Interviewer: We start from a 72-residue helical minibinder against a ferredoxin from a Flavobacteriaceae bacterium.

The target is MKSNELDISLKIVDRKGNVHIVDAPIDMGLNLMDIVRMYDLAPDGTIGVCGGIAMCASCQCYILSSHKLLDKSDEEEAMLGDVIEVKRNSRLACQIQINSELEGLAIELAPAELD

The starting design is SREARKRARLLYLLKLFLEKAESAKADELFTEAERKKREKFREALKKLEEGRAEPSDEFMEEVMAIMRRLAQ

Backbone model:
Amino acid sequence: MKSNELDISLKIVDRKGNVHIVDAPIDMGLNLMDIVRMYDLAPDGTIGVCGGIAMCASCQCYILSSHKLLDKSDEEEAMLGDVIEVKRNSRLACQIQINSELEGLAIELAPAELD
Amino acid sequence: SREARKRARLLYLLKLFLEKAESAKADELFTEAERKKREKFREALKKLEEGRAEPSDEFMEEVMAIMRRLAQ
Repeated sequence: MKSNELDISLKIVDRKGNVHIVDAPIDMGLNLMDIVRMYDLAPDGTIGVCGGIAMCASCQCYILSSHKLLDKSDEEEAMLGDVIEVKRNSRLACQIQINSELEGLAIELAPAELD
Repeated sequence: SREARKRARLLYLLKLFLEKAESAKADELFTEAERKKREKFREALKKLEEGRAEPSDEFMEEVMAIMRRLAQ
């Protein structure tokens, strides 16, 4: 292979329940929300409104695998207190930076906050 | 394919850059030199959407470097 393979593989269950196995680059400064948007796994306007500024309630996901993630910040915890269908395994996708330790990460997108 | 993946990633990075660079937070997020690249990047995005260009590795790295810096 003539290029460094700097990708990891992610499993993403979209809001319709469809499973996507996607390659995510670890060297472009992207978070999990960016990966969802890059592959068009959620309708435009329903995810990623904050653009990495801090809080993106529209990017809630449920962590299905057992990866060790950074602890939620106070801001993330506060935002999760206001979203619909929050669960114990809820995280904001924009707070999960893509790196090599997340190989095989599995997540499910939470319902859109259209109501 | 590898080329389709590279194109899709560059398209996303350019859209992301422009979204942030044209937002109310552009001055907070970017240096003046980076903001001056808006027109160049907008032109590149248009060409890629039209299928008119294969992006160089050098251009891809230019965009990636900015986006990596923002993620810090």

How does it sit?

Designer: Its first and third helices face the target. On the first, Arg5, Arg9 and Glu19 form salt bridges with target Asp23, Asp7 and Arg37, respectively. Binder Tyr12 hydrogen-bonds to target Asp34 and lies against Arg37 and Met38. The binder's Arg9, Leu13, Met64 and Arg68 surround Met28 in a target loop, with Ala71 against neighbouring target Gly29. All structures and outcomes here are computed, with no affinity measurements behind them.

Interviewer: What does the first round, M64I/A71T, do?

Designer: It comes out ahead in the prediction and becomes the working design. Ile64 keeps the methionine's contact with target Met28, while Thr71 touches target Gln97 as well as Gly29. Binder Arg68 loses some contact with target Asp27. The threonine's wider reach may help, but neither mutation can take the credit alone.

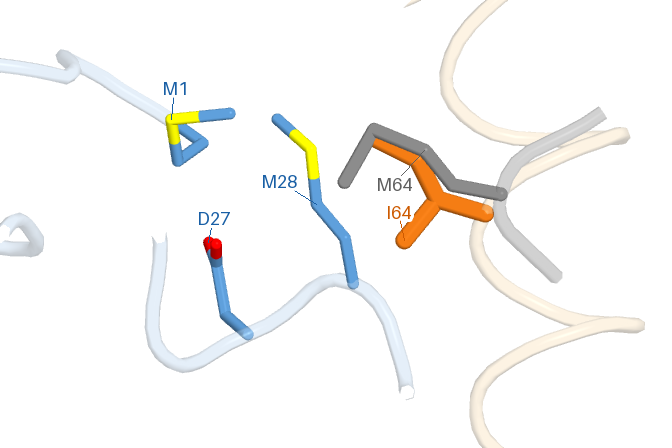
M64I near target Met1, Asp27 and Met28, with the old side chain gray, the new one orange and target residues blue. The close-ups each come from a single predicted structure, whose polar contacts are dashed; a bond that most other predictions lack is treated as absent in the text.

Interviewer: And L13H/E61K/R68H?

Designer: That ranks far worse, with no reliable placement on the target. In the working design, Arg68 hydrogen-bonds to the backbone of target Asp27, Leu13 grazes target Met28 and Leu30, and Glu61 only brushes target Met1. A polar histidine may suit that greasy patch poorly, but the cause is uncertain.

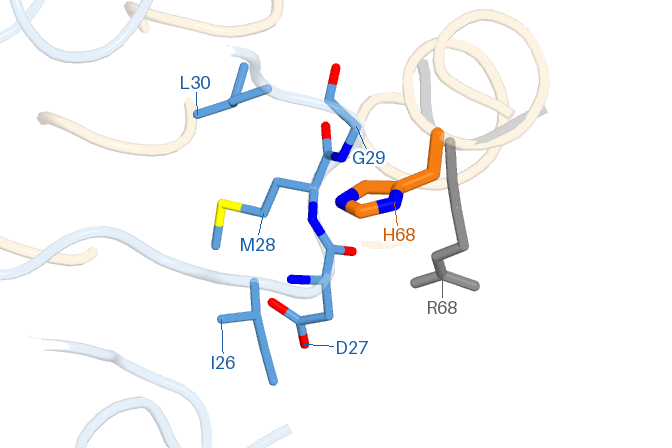
R68H, overlaid on the earlier pose, beside the target loop from Ile26 to Leu30.

Interviewer: What about R5H/R9V/R68H?

Designer: Predicted binding is reduced, and the binder shifts. His5 hydrogen-bonds to target Asp7 and Tyr39, where the arginine made little contact. But Val9, though it touches target Met28, Leu30 and Met38, cannot keep the salt bridge to Asp7, and His68 loses the bond to target Asp27. Those losses may outweigh the gains on this acidic surface.

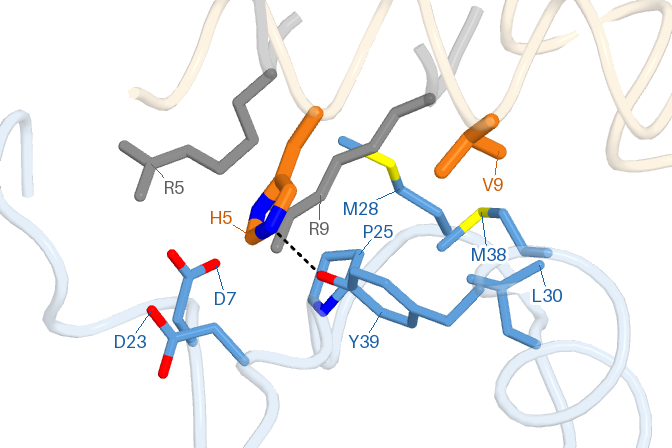
R9V and R5H among target Asp7, Asp23, Met28, Met38 and Tyr39.

Interviewer: How does R5Q/F17L/I64M fare?

Designer: It ranks better and is the new working design. Arg5 only skimmed the target, whereas Gln5 hydrogen-bonds to the backbone of target Ile21 and Asp23 and rests against Val22 and Tyr39. An amide can both donate and accept hydrogen bonds, which suits an exposed strand edge. Leu17 makes no steady contact, and the restored Met64 stays on target Met28.

The pose shifts too. Binder Ala8 meets target Tyr39, binder Met67 reaches target Met28, and binder Glu19 loses its salt bridge. The glutamine is a plausible contributor, though it isn't isolated.

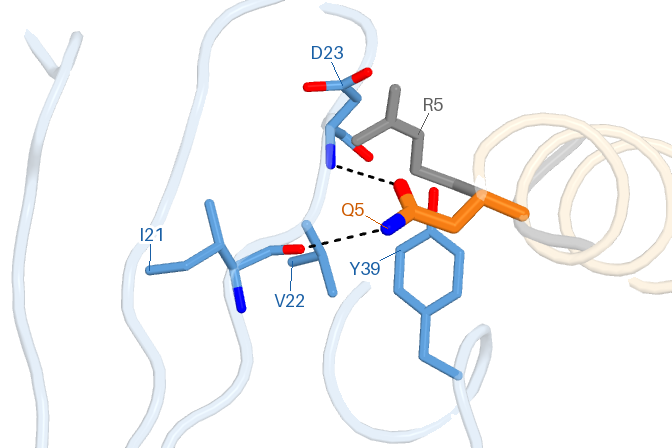
R5Q at target Ile21, Val22, Asp23 and Tyr39, with the old binder overlaid on the new pose.

Interviewer: Next is L13K/R68Q.

Designer: It falls far behind in the prediction, and no trustworthy pose emerges. Leu13 lies against target Met28, and Arg68 now forms a salt bridge with target Asp27. Putting a charge beside the methionine while removing one beside the aspartate probably mismatches both.

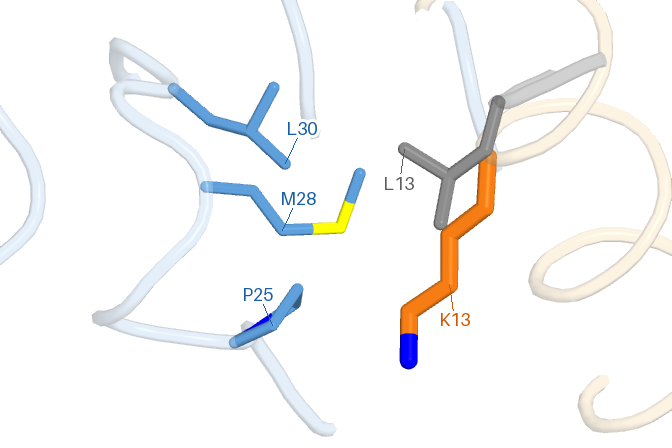
L13K near target Pro25, Met28 and Leu30.

Interviewer: What happens with Q5R/L13F/T71A?

Designer: This is expected to reduce affinity. Arg5 still touches target Val22 and Tyr39 but lacks the glutamine's backbone bonds. Phe13 spreads beyond target Met28 to Pro25, Leu30 and Met38, while Ala71 lets go of target Gly29. Binder Tyr12 also loses close contact with target Asp34 and Arg37. The extra hydrophobic contact apparently doesn't repay the losses.

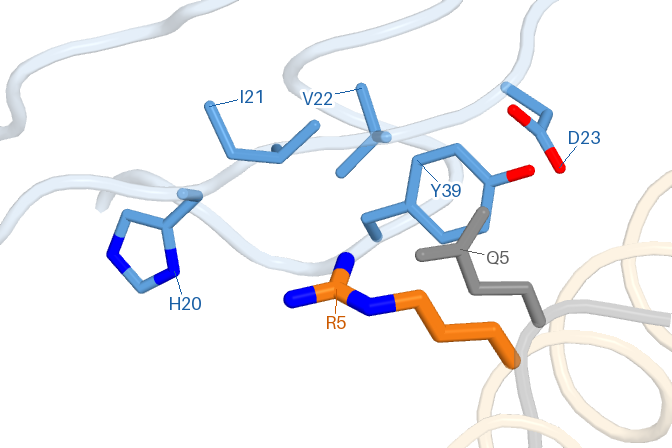
Q5R beside target Ile21, Val22, Asp23 and Tyr39.

Interviewer: And Q5M/A8M?

Designer: Predicted binding is sharply reduced. Met5 covers target Val22 and Tyr39 as the glutamine does, and Met8 reaches past target Tyr39 to Asp40. But methionine has no amide to pair with the strand, which suggests that filling the space is not enough.

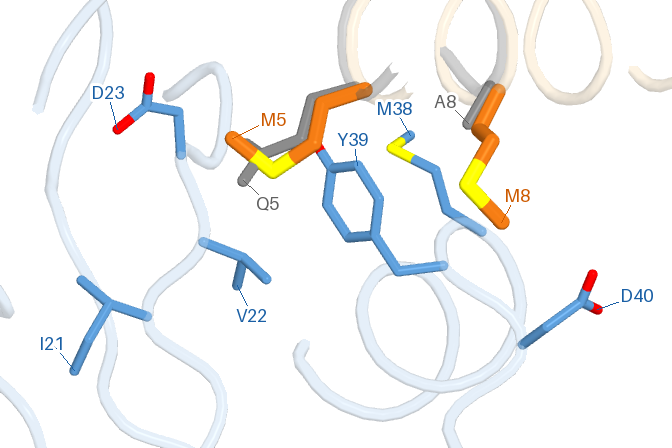
Q5M and A8M near target Val22, Asp23, Tyr39 and Asp40.

Interviewer: Where does R9Y/M64F land?

Designer: Far behind in the prediction. Tyr9 keeps contact with target Pro25 and Met38, but a neutral hydrogen bond replaces the salt bridge to Asp7. Phe64 still touches target Met28, although binder Met67 no longer does. Binder Gln5 also loses target Val22 and the Asp23 backbone, so the rings may be disturbing their neighbours.

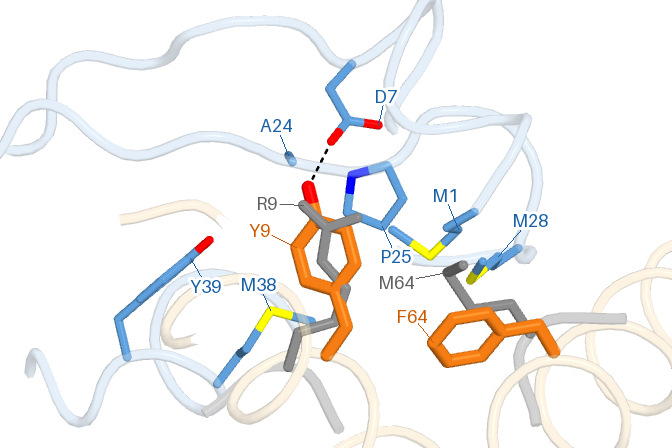
R9Y and M64F with target Asp7, Pro25, Met28 and Met38.

Interviewer: What do you see for M64V/R68S?

Designer: It ranks much worse. Val64 maintains contact with target Met28. Ser68 hydrogen-bonds to the backbone of target Asp27, but gives up the arginine's salt bridge and its contact with Met28. I infer that this loop benefits from a long, positive side chain, though the smaller valine may also cost something.

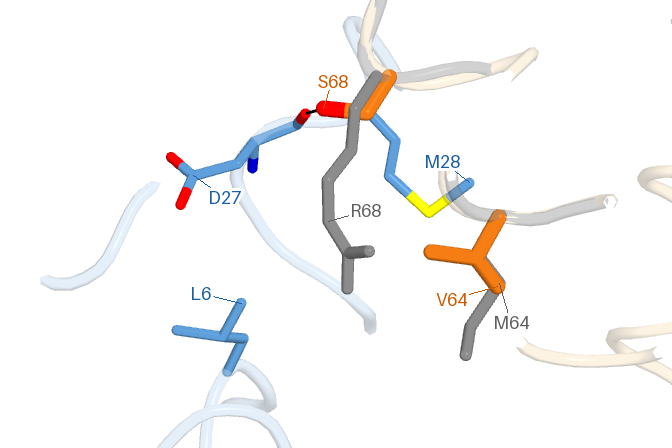
R68S and M64V near target Leu6, Asp27 and Met28.

Interviewer: Then Q5R/A8P?

Designer: A large drop in affinity is expected. Arg5 finds no steady partner, so the glutamine's bonds to the strand are gone. Pro8 touches target Tyr39 as alanine does, but proline lacks the backbone NH a helix needs and may distort it.

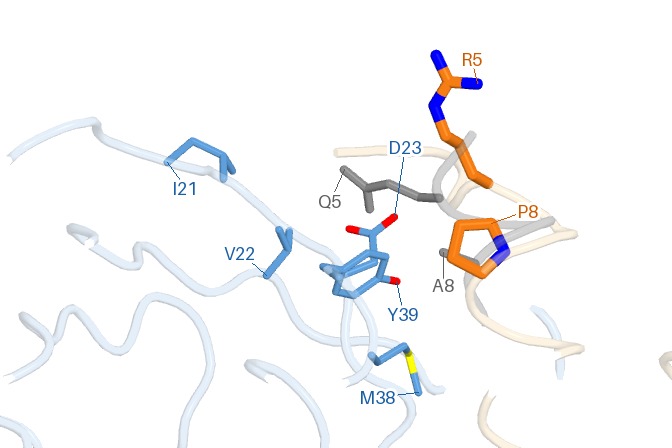
Q5R and A8P beside target Ile21, Asp23, Met38 and Tyr39.

Interviewer: How about Y12E/T71A?

Designer: That comes out far behind in the prediction. Glu12 gains a salt bridge to target Arg37, but sets a negative charge near Asp34, the tyrosine's hydrogen-bond partner. Ala71 loses target Gly29. The binder shifts, and its Gln5 comes off the strand. Repulsion and the missing ring could both contribute.

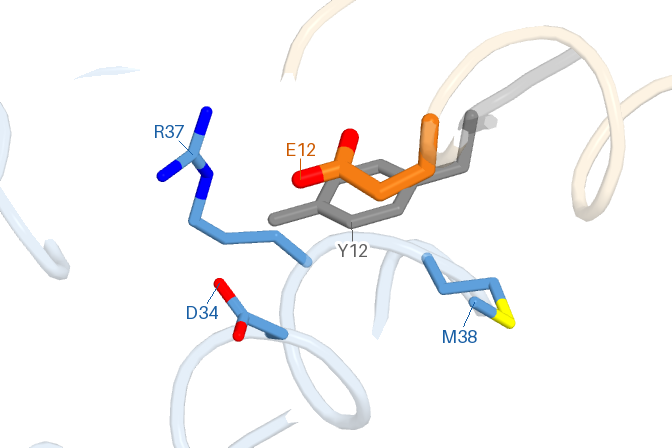
Y12E facing target Asp34, Arg37 and Met38.

Interviewer: What is the result for Q5R/M67Y?

Designer: It ranks far worse, and its position on the target is uncertain. The mutations remove the amide that holds the strand and swap a flexible methionine against target Met28 for a bulky ring. Without a dependable pose, I can't say which matters more.

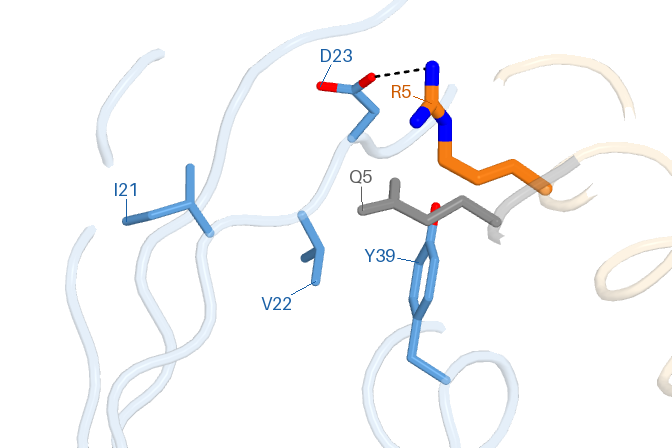
Q5R near target Ile21, Val22, Asp23 and Tyr39.

Interviewer: And A8V/M64K?

Designer: Predicted binding is greatly reduced. Lys64 stays on target Met28 and adds a salt bridge with Asp27, but Val8 loses target Tyr39 and only grazes Met38. In the shifted pose, binder Arg9 gains hydrogen bonds while Gln5 loses its own. The branched valine may fit poorly where alanine sits close.

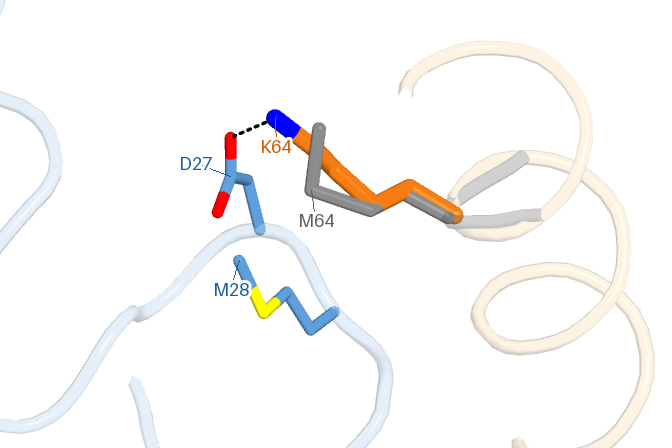
M64K at target Asp27 and Met28, with the old binder overlaid on the new pose.

Interviewer: What comes of Q5R/Y12E?

Designer: It ranks much worse, with no convincing bound arrangement. The binder gives up both the amide at the target strand and the ring against target Asp34, Arg37 and Met38, which probably leaves its first helix poorly anchored.

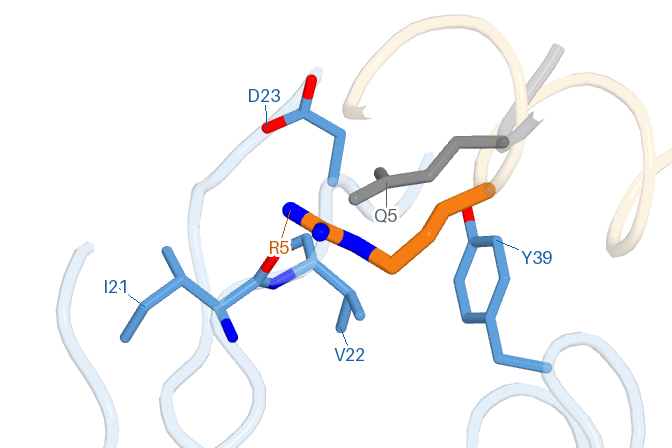
Q5R, overlaid on the earlier pose, near target Ile21, Val22, Asp23 and Tyr39.

Interviewer: How does Q5L/A8S compare?

Designer: It is expected to reduce affinity substantially. Leu5 retains only target Tyr39 and cannot hydrogen-bond through its side chain. Ser8 loses that same tyrosine and hardly reaches target Met38. Making position 5 greasy and position 8 polar seems to reverse what this patch prefers.

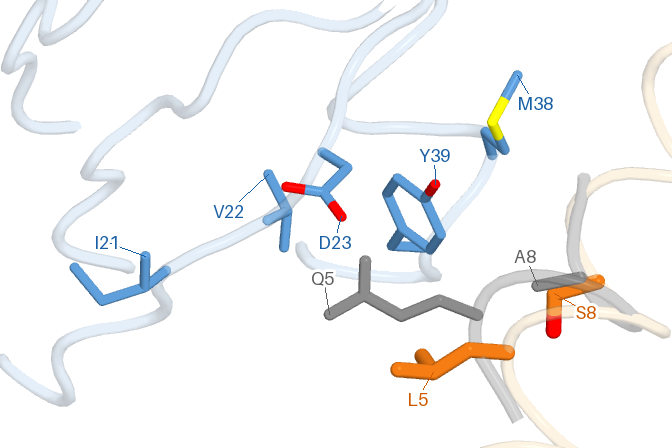
Q5L and A8S near target Val22, Asp23, Met38 and Tyr39.

Interviewer: What about Q5N/M64K?

Designer: That comes out behind in the prediction. Asn5 has an amide but is one carbon shorter, and it touches target Tyr39 without bonding to the strand. Lys64 rests on target Met28, this time without a salt bridge. Binder Arg9 picks up hydrogen bonds to target Tyr39 and the Asp23 backbone. Reach seems to matter at position 5, alongside chemistry.

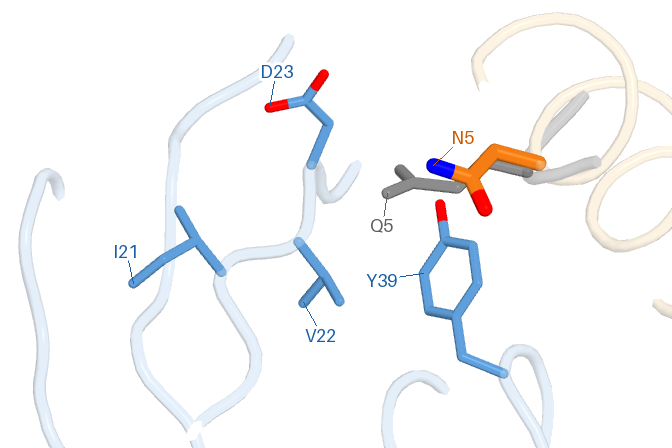
Q5N beside target Ile21, Val22, Asp23 and Tyr39.

Interviewer: And Q5K/L13F?

Designer: Predicted binding is much reduced. Lys5 trades the glutamine's backbone bonds for a salt bridge with target Asp23. Phe13 adds target Leu30 and Met38, while binder Met67 loses target Met28. An exposed charge pair may be a poor substitute for backbone pairing, though the phenylalanine could share the blame.

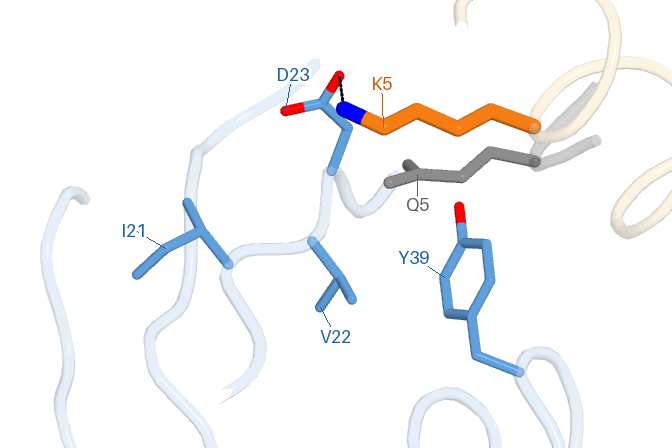
Q5K near target Ile21, Val22, Asp23 and Tyr39.

Interviewer: What does L29I/T71A do?

Designer: Predicted binding is improved, so this becomes the working design. Neither leucine nor isoleucine at binder position 29, in a loop, has steady contact with the target. Ala71 keeps target Met28 and drops the threonine's contact with Gly29. The contacts don't explain the gain.

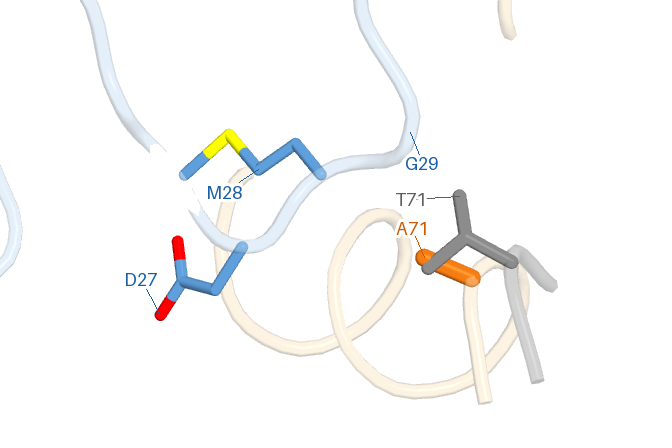
T71A beside target Asp27, Met28 and Gly29.

Interviewer: And L16M/A21M?

Designer: Predicted binding is essentially unchanged, and the working design stays. Met16 settles against target Leu30, which the leucine only brushed, while binder position 21 has no lasting contact either way. The added hydrophobic contact brings no evident benefit.

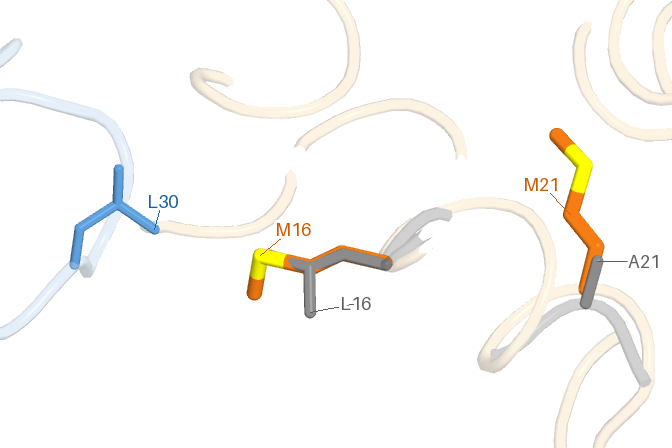
L16M and A21M, shown with target Leu30.

Interviewer: Which design is best overall?

Designer: The one from the L29I/T71A round, which ranks far better than the start and has a confidently predicted interface. Positions 64 and 71 are back to their original residues, so the net mutations are R5Q/F17L/L29I. Of those, only Gln5 steadily touches the target.

Its sequence is SREAQKRARLLYLLKLLLEKAESAKADEIFTEAERKKREKFREALKKLEEGRAEPSDEFMEEVMAIMRRLAQ

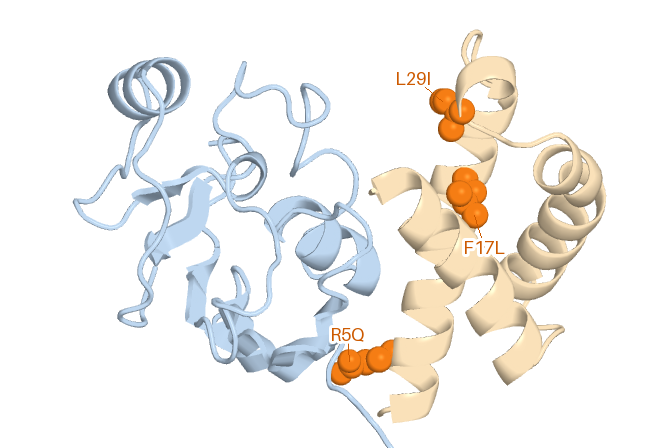
The final complex, with the target pale blue, the binder pale orange and the side chains that differ from the start as orange spheres.

Interviewer: So what does this target want from a binder?

Designer: The predictions favor glutamine at binder position 5, with the length and amide to pair with the backbone of target Ile21 and Asp23. Beside it they favor a small alanine at 8 against target Tyr39, arginine at 9 for target Asp7, and tyrosine at 12 across target Asp34, Arg37 and Met38. Around target Met28 they favor nonpolar, non-aromatic side chains, namely the binder's Leu13, Met64, Met67 and Ala71, with Arg68 pairing with target Asp27.

They disfavor replacing that glutamine or either of those arginines, putting an acid near target Asp34, and placing polar residues at binder position 13 or rings at 13, 64 and 67. Proline, valine, serine and methionine at 8 all appear in designs that rank far worse. Because mutations come in combinations, each preference is an inference. Across the rounds, though, a new salt bridge or a larger side chain doesn't rescue a design that loses its hold on the target's strand.